Biochemist: The target is the OmpR-family two-component response regulator PrrA from Terriglobus roseus: MEEVTSSIPVRSANLLQNFTPGSRTSWVSFGLAPHEPSCIQYFMTPRRPSVVIINDHIDTCTGLAELLELDGFEAYSCFSGVEGLYQVTIRTPDAVLLDMNMPGMSGLEVCAAIRNRQSIANTAIVFHSGEQKPANLDGADAFLTYPVPLDILAAVLRATISKRSA

The starting nanobody, numbered sequentially, is: QVQLVESGGGLVQPGGSLRLSCAASGFISRGSLMSWVRQAPGEGFEWVSSIIANVQINDGDSAKGRFTTSRDDAKNTLYLQMSNLQPEDTGVYYCATDRVGPYPLVPDSWGQGTQVTVSS

Structural biologist: All structures and binding outcomes here are computed predictions, not measurements.

Biochemist: What does p.Asn58Asp do in the binder's CDR2?

Structural biologist: Asn58 hydrogen-bonds to the backbone of target Ala140 and Asp141. Predicted affinity decreases. The Asp141 contact survives, but the Ala140 bond goes, as does binder Asp59's salt bridge to target Lys163. Aspartate lacks the amide donor, which may explain the lost bond.

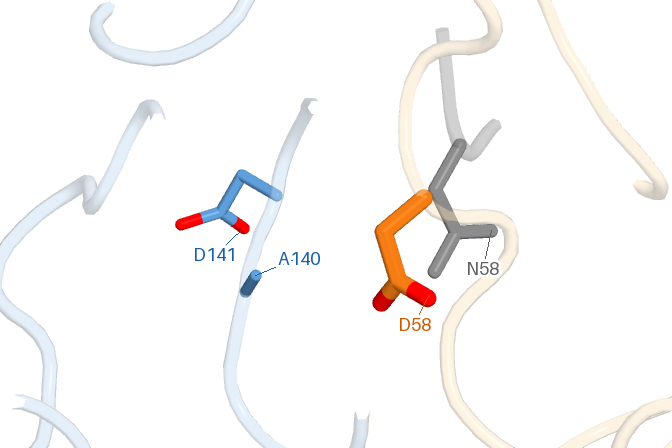
p.Asn58Asp beside target Ala140 and Asp141, with the old side chain gray, the new orange and target residues blue. Here and below, any dashes link polar atoms that lie close in one sampled model; the description keeps to bonds found in a majority of the models.

Biochemist: And p.Leu33Asp + p.Tyr103Arg + p.Pro107Tyr?

Structural biologist: Tyr103 in CDR3 rests on target Met44 and Pro46; Leu33 grazes target Ala159 and Lys163, and Pro107 grazes Trp27. This is a much poorer predicted binder. It docks differently, with Asp33 pairing with Lys163 but Arg103 and Tyr107 hardly engaged. The salt bridge apparently cannot replace the aromatic packing.

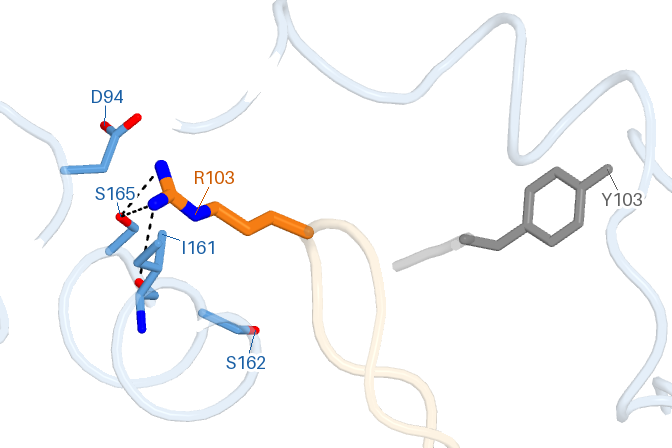
p.Tyr103Arg near target Asp94, Ile161 and Ser162, with the old binder overlaid on the new pose.

Biochemist: What about p.Asn58Tyr?

Structural biologist: It replaces the small amide beside target Ala140 and Asp141, and is expected to hurt badly. No reliable binding arrangement emerges; perhaps the ring fits poorly against that backbone.

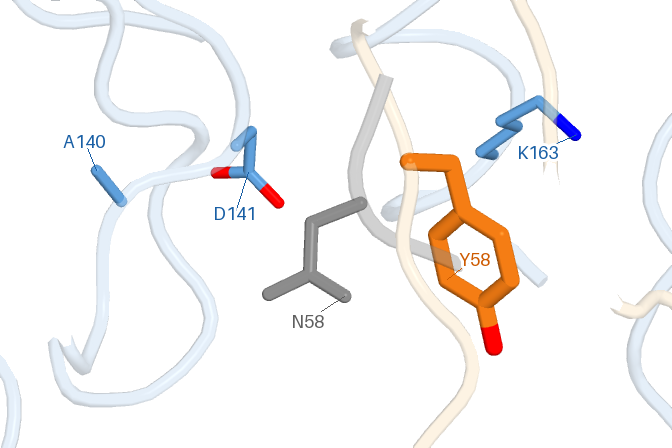
p.Asn58Tyr overlaid on the earlier pose, near target Ala140, Asp141 and Lys163.

Biochemist: How does p.Ile57Asp + p.Asp98Phe + p.Gly101Ser fare?

Structural biologist: Ile57 lies against target Val156, Thr160 and Lys163. Asp98 has no consistent partner, and Gly101 brushes target Arg158. Predicted affinity falls sharply, leaving the docking uncertain. A charge on that nonpolar patch is a plausible cause, though the changes aren't separated.

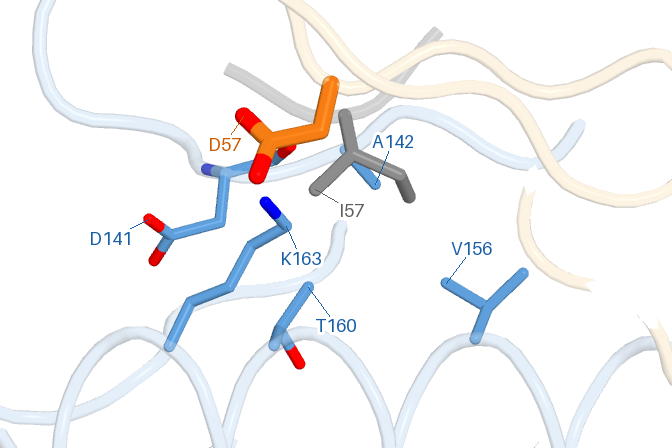
p.Ile57Asp overlaid on the earlier pose, near target Val156, Thr160 and Lys163.

Biochemist: And p.Leu33Ile + p.Val100Ile + p.Gly101Ser?

Structural biologist: Val100 sits on the target helix at Ala155, Arg158 and Ala159, with Leu33 and Gly101 at the margins. The variant is expected to be a far weaker binder. Ile100 keeps only Ala155, and binder Ile57 leaves target Val156. Despite new contacts elsewhere, the bulkier combination may sit poorly on the helix.

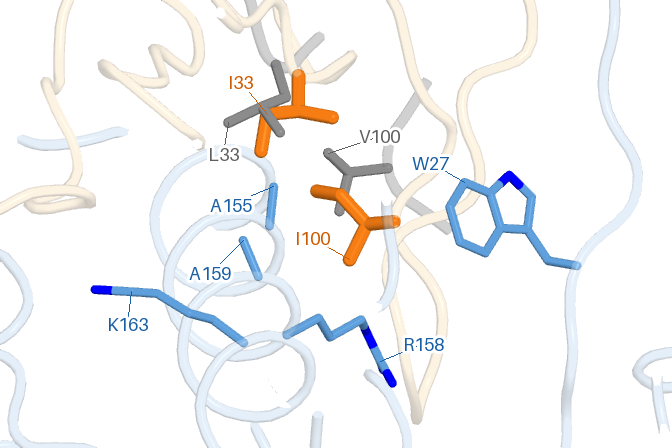
p.Val100Ile and p.Leu33Ile near target Ala155, Arg158, Ala159 and Lys163.

Biochemist: What happens with p.Asp108Leu?

Structural biologist: Asp108, in CDR3, has no steady hold on the target. Predicted affinity drops steeply, and no convincing complex forms. Contacts don't explain this; the aspartate might support the loop's shape.

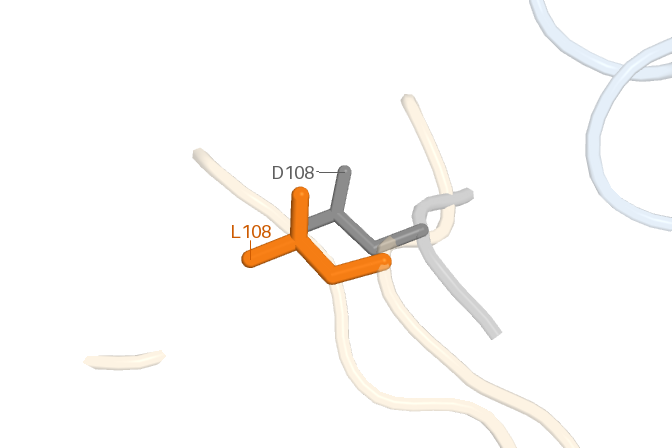
p.Asp108Leu, with no target residue close enough to draw.

Biochemist: And p.Tyr103Met + p.Leu105Ile?

Structural biologist: Tyr103 covers target Met44 and Pro46, while Leu105 meets Ala159 and Ser162. The pair is expected to hurt. Met103 finds target Thr45 and Pro46, but Ile105 loses its footing, possibly because branching near the backbone alters its reach.

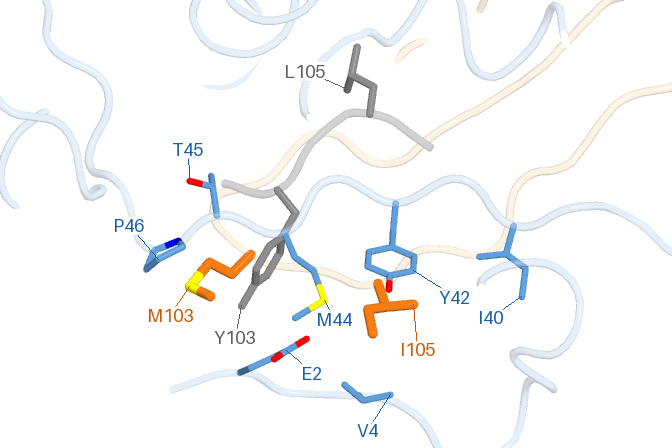
p.Leu105Ile and p.Tyr103Met near target Met44, Thr45 and Pro46, with the old binder overlaid on the new pose.

Biochemist: What about p.Asn58Asp + p.Asp98Phe?

Structural biologist: Asn58 bonds to target Ala140 and Asp141, and Asp98 has no regular partner. Predicted affinity increases, making this the running best. Asp58 keeps only Asp141, and binder Ser50 loses its bond to target Lys163. Since p.Asn58Asp alone was unfavorable, Phe98 appears to make the difference. It has no steady target contact, so it may act through CDR3's conformation.

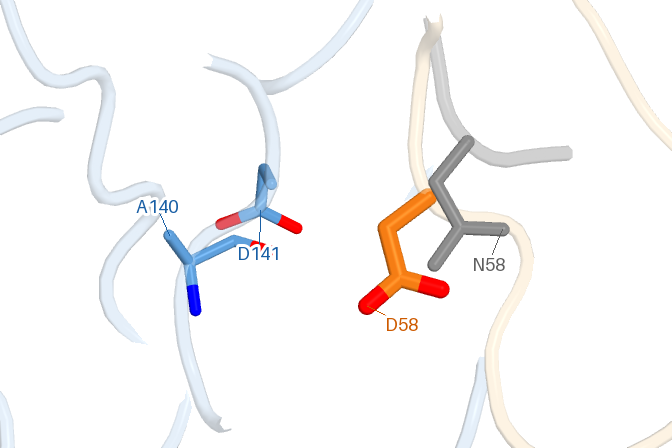
p.Asn58Asp beside target Ala140 and Asp141.

Biochemist: From there, p.Asp58Trp + p.Leu105Tyr + p.Val106Tyr?

Structural biologist: Asp58 touches target Asp141, Leu105 holds Ala159 and Ser162, and Val106 has no stable contact. The result is a far poorer predicted binder. Trp58 spreads across target residues from Lys133 to Phe143, Tyr105 bonds to the helix backbone, and Tyr106 reaches target Ile40. However, binder Ile57 loses Val156 and Val100 loses Ala159, suggesting that the rings displace the central packing.

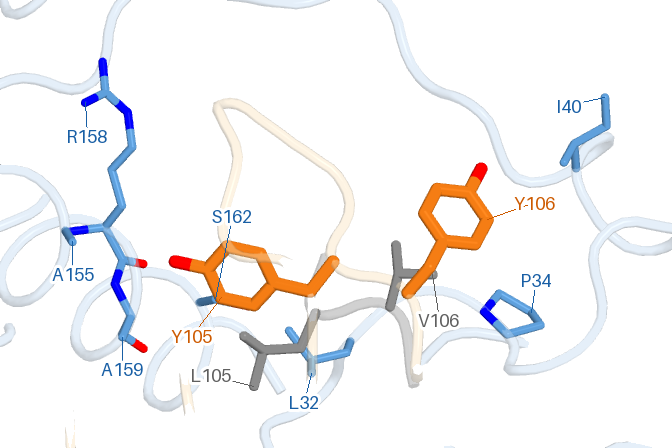
p.Leu105Tyr and p.Val106Tyr near target Ile40, Arg158, Ala159 and Ser162, with the old binder overlaid on the new pose.

Biochemist: And p.Val100Trp + p.Gly101Tyr + p.Pro107Gly?

Structural biologist: Val100 contacts target Ala155, Arg158 and Ala159; Gly101 skims Arg158, and Pro107 has no fixed partner. Predicted affinity decreases greatly. Trp100 keeps valine's partners and the other new residues settle on nothing, while binder Leu105 loses Ala159 and its backbone bond to target Ser162. Added bulk or flexibility may unseat the loop.

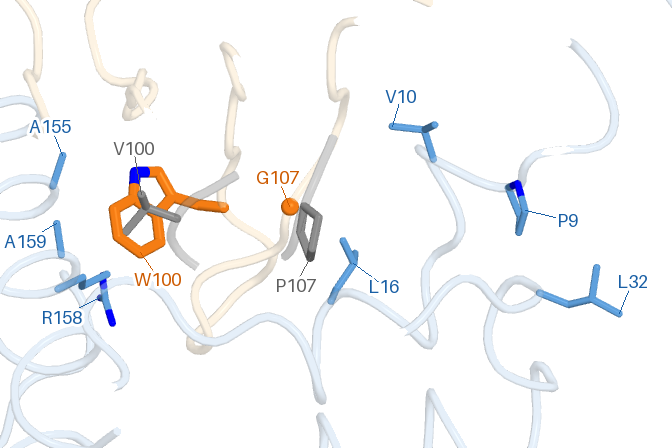
p.Val100Trp and p.Pro107Gly, with target residues including Ala155, Arg158 and Ala159.

Biochemist: What of p.Ile52Leu + p.Asp59Phe + p.Phe98Leu?

Structural biologist: Ile52 nestles against target Ala155 and Val156, Asp59 pairs with Lys163, and Phe98 lacks a steady contact. Together the changes are expected to hurt severely, and the binder has no dependable placement. Reshaped packing, the missing salt bridge or loss of the ring could each contribute.

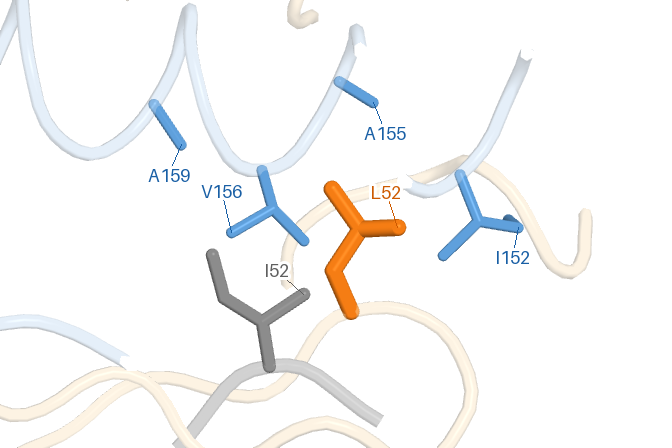
p.Ile52Leu near target Ile152, Ala155, Val156 and Ala159.

Biochemist: And p.Pro107Asn?

Structural biologist: Pro107 makes no lasting target contact. Predicted affinity is essentially unchanged, and the running best stays. Asn107 only brushes target Phe19, consistent with a peripheral position.

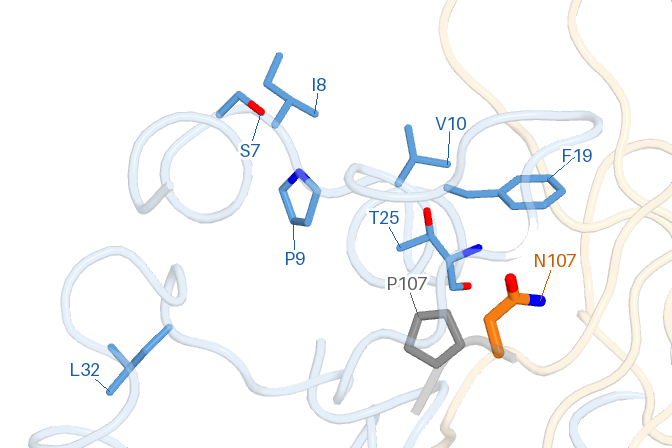
p.Pro107Asn with target residues including Phe19, Thr25 and Leu32.

Biochemist: How about p.Ile52Ser?

Structural biologist: This replaces the side chain on target Ala155 and Val156. A much weaker binder is expected, with no trustworthy docking. Small, polar serine probably cannot cover that hydrophobic surface.

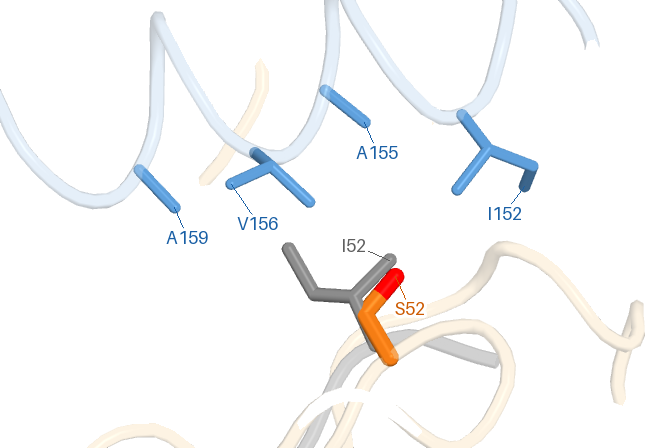
p.Ile52Ser overlaid on the earlier pose, near target Ile152, Ala155, Val156 and Ala159.

Biochemist: And p.Pro102Lys + p.Pro104Arg + p.Leu105Phe?

Structural biologist: Pro102 lightly touches target Pro46 and Arg158, Pro104 rests on Met44, and Leu105 on Ala159 and Ser162. Predicted affinity decreases. Lys102 makes backbone bonds to target Thr45 and Arg158, Arg104 adds Tyr42, and Phe105 adds Phe43 and Arg158. Yet binder Val100 loses Ala159 and Ile57 loses Lys163, so peripheral gains may again cost helix packing.

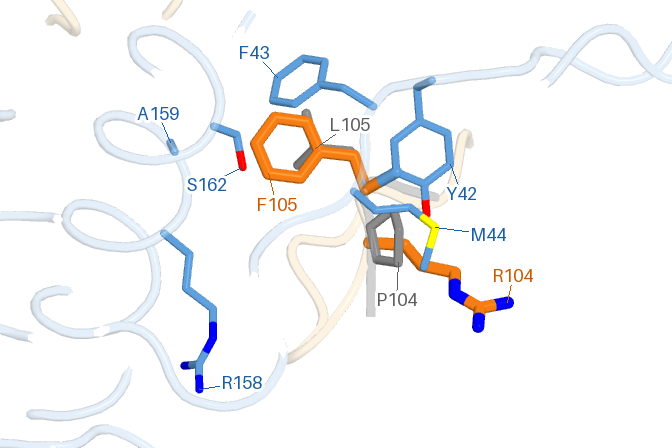
p.Leu105Phe and p.Pro104Arg near target Tyr42, Phe43, Met44 and Ala159, with the old binder overlaid on the new pose.

Biochemist: What does p.Ala53Glu + p.Asp59Tyr + p.Val100Gln do?

Structural biologist: Ala53 touches target Ile152, Asp59 pairs with Lys163, and Val100 sits by Ala155, Arg158 and Ala159. Predicted affinity plunges, and no clear binding mode remains. Polar groups on nonpolar surface and the lost salt bridge are both plausible causes.

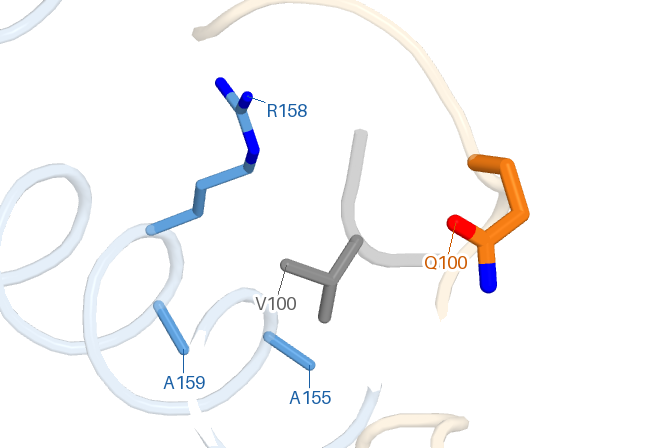
p.Val100Gln overlaid on the earlier pose, near target Ala155, Arg158 and Ala159.

Biochemist: And p.Gly31Thr in CDR1?

Structural biologist: Gly31 only skims target Ile152 and Ala155. The change is expected to help and joins the running best. Thr31 packs against target Asp151 and Ala155, probably filling space that glycine leaves empty. As the binder shifts, its Phe98 reaches target Phe19 and its Pro107 meets target Phe30.

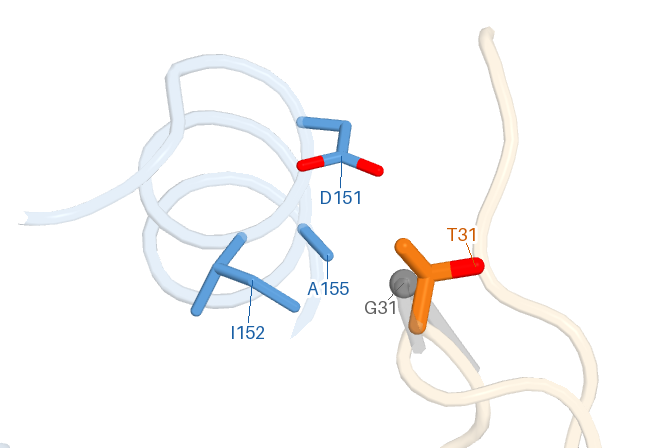
p.Gly31Thr beside target Asp151, Ile152 and Ala155.

Biochemist: What about p.Gly101Leu + p.Tyr103Phe + p.Pro104Thr?

Structural biologist: Gly101 grazes target Arg158, Tyr103 rests on Pro46, and Pro104 brushes Ser162. This is a better predicted binder and becomes the running best. Phe103 lies among target Arg47, Pro49, Asp94 and Ile161. Leu101 and Thr104 make backbone hydrogen bonds to Ser162, replacing Leu105's. Binder Arg30 gains target Pro149, though Val100 loses Ala155 and Phe98 loses Phe19. The loop tip seems better seated, but no single change can take the credit.

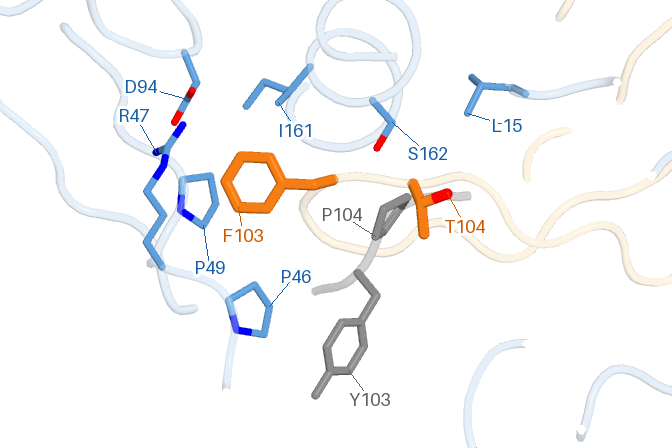
p.Tyr103Phe and p.Pro104Thr near target Arg47, Pro49, Asp94, Ile161 and Ser162, with the old binder overlaid on the new pose.

Biochemist: Which design is best overall?

Structural biologist: That one, carrying p.Gly31Thr + p.Asn58Asp + p.Asp98Phe + p.Gly101Leu + p.Tyr103Phe + p.Pro104Thr. Its interface is confidently modelled, and it is expected to be a far stronger binder than the start.

Its sequence is: QVQLVESGGGLVQPGGSLRLSCAASGFISRTSLMSWVRQAPGEGFEWVSSIIANVQIDDGDSAKGRFTTSRDDAKNTLYLQMSNLQPEDTGVYYCATFRVLPFTLVPDSWGQGTQVTVSS

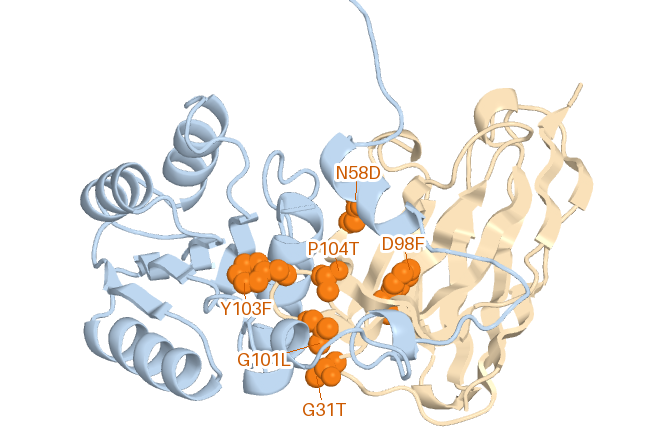
The final complex, target pale blue and binder pale orange, with side chains that differ from the start as orange spheres.

Biochemist: So what does this target want from a binder?

Structural biologist: The predictions favor aliphatic side chains along the target helix from Ala155 to Lys163, supplied by binder Ile52, Val55, Ile57, Val100 and Leu105. At the helix's start, they favor threonine over glycine at binder position 31, beside Arg30's salt bridge to target Asp151. The preferred CDR3 combines phenylalanine at 98 and 103 with backbone bonds from Leu101 and Thr104 to target Ser162.

In the final model, binder framework residues Val37, Phe45, Trp47, Tyr94 and Trp110 cover a hydrophobic target patch around Leu16, Phe19 and Pro21, while binder Asp108 pairs with target Arg24.

The predictions argue against serine at binder position 52, tyrosine at 58 and leucine at 108. Less directly, since those changes came in groups, they discourage replacing Ile57, Asp59, Val100 or Leu105. Above all, they disfavor bulky additions that gain outlying contacts while loosening the packing on target Val156 and Ala159.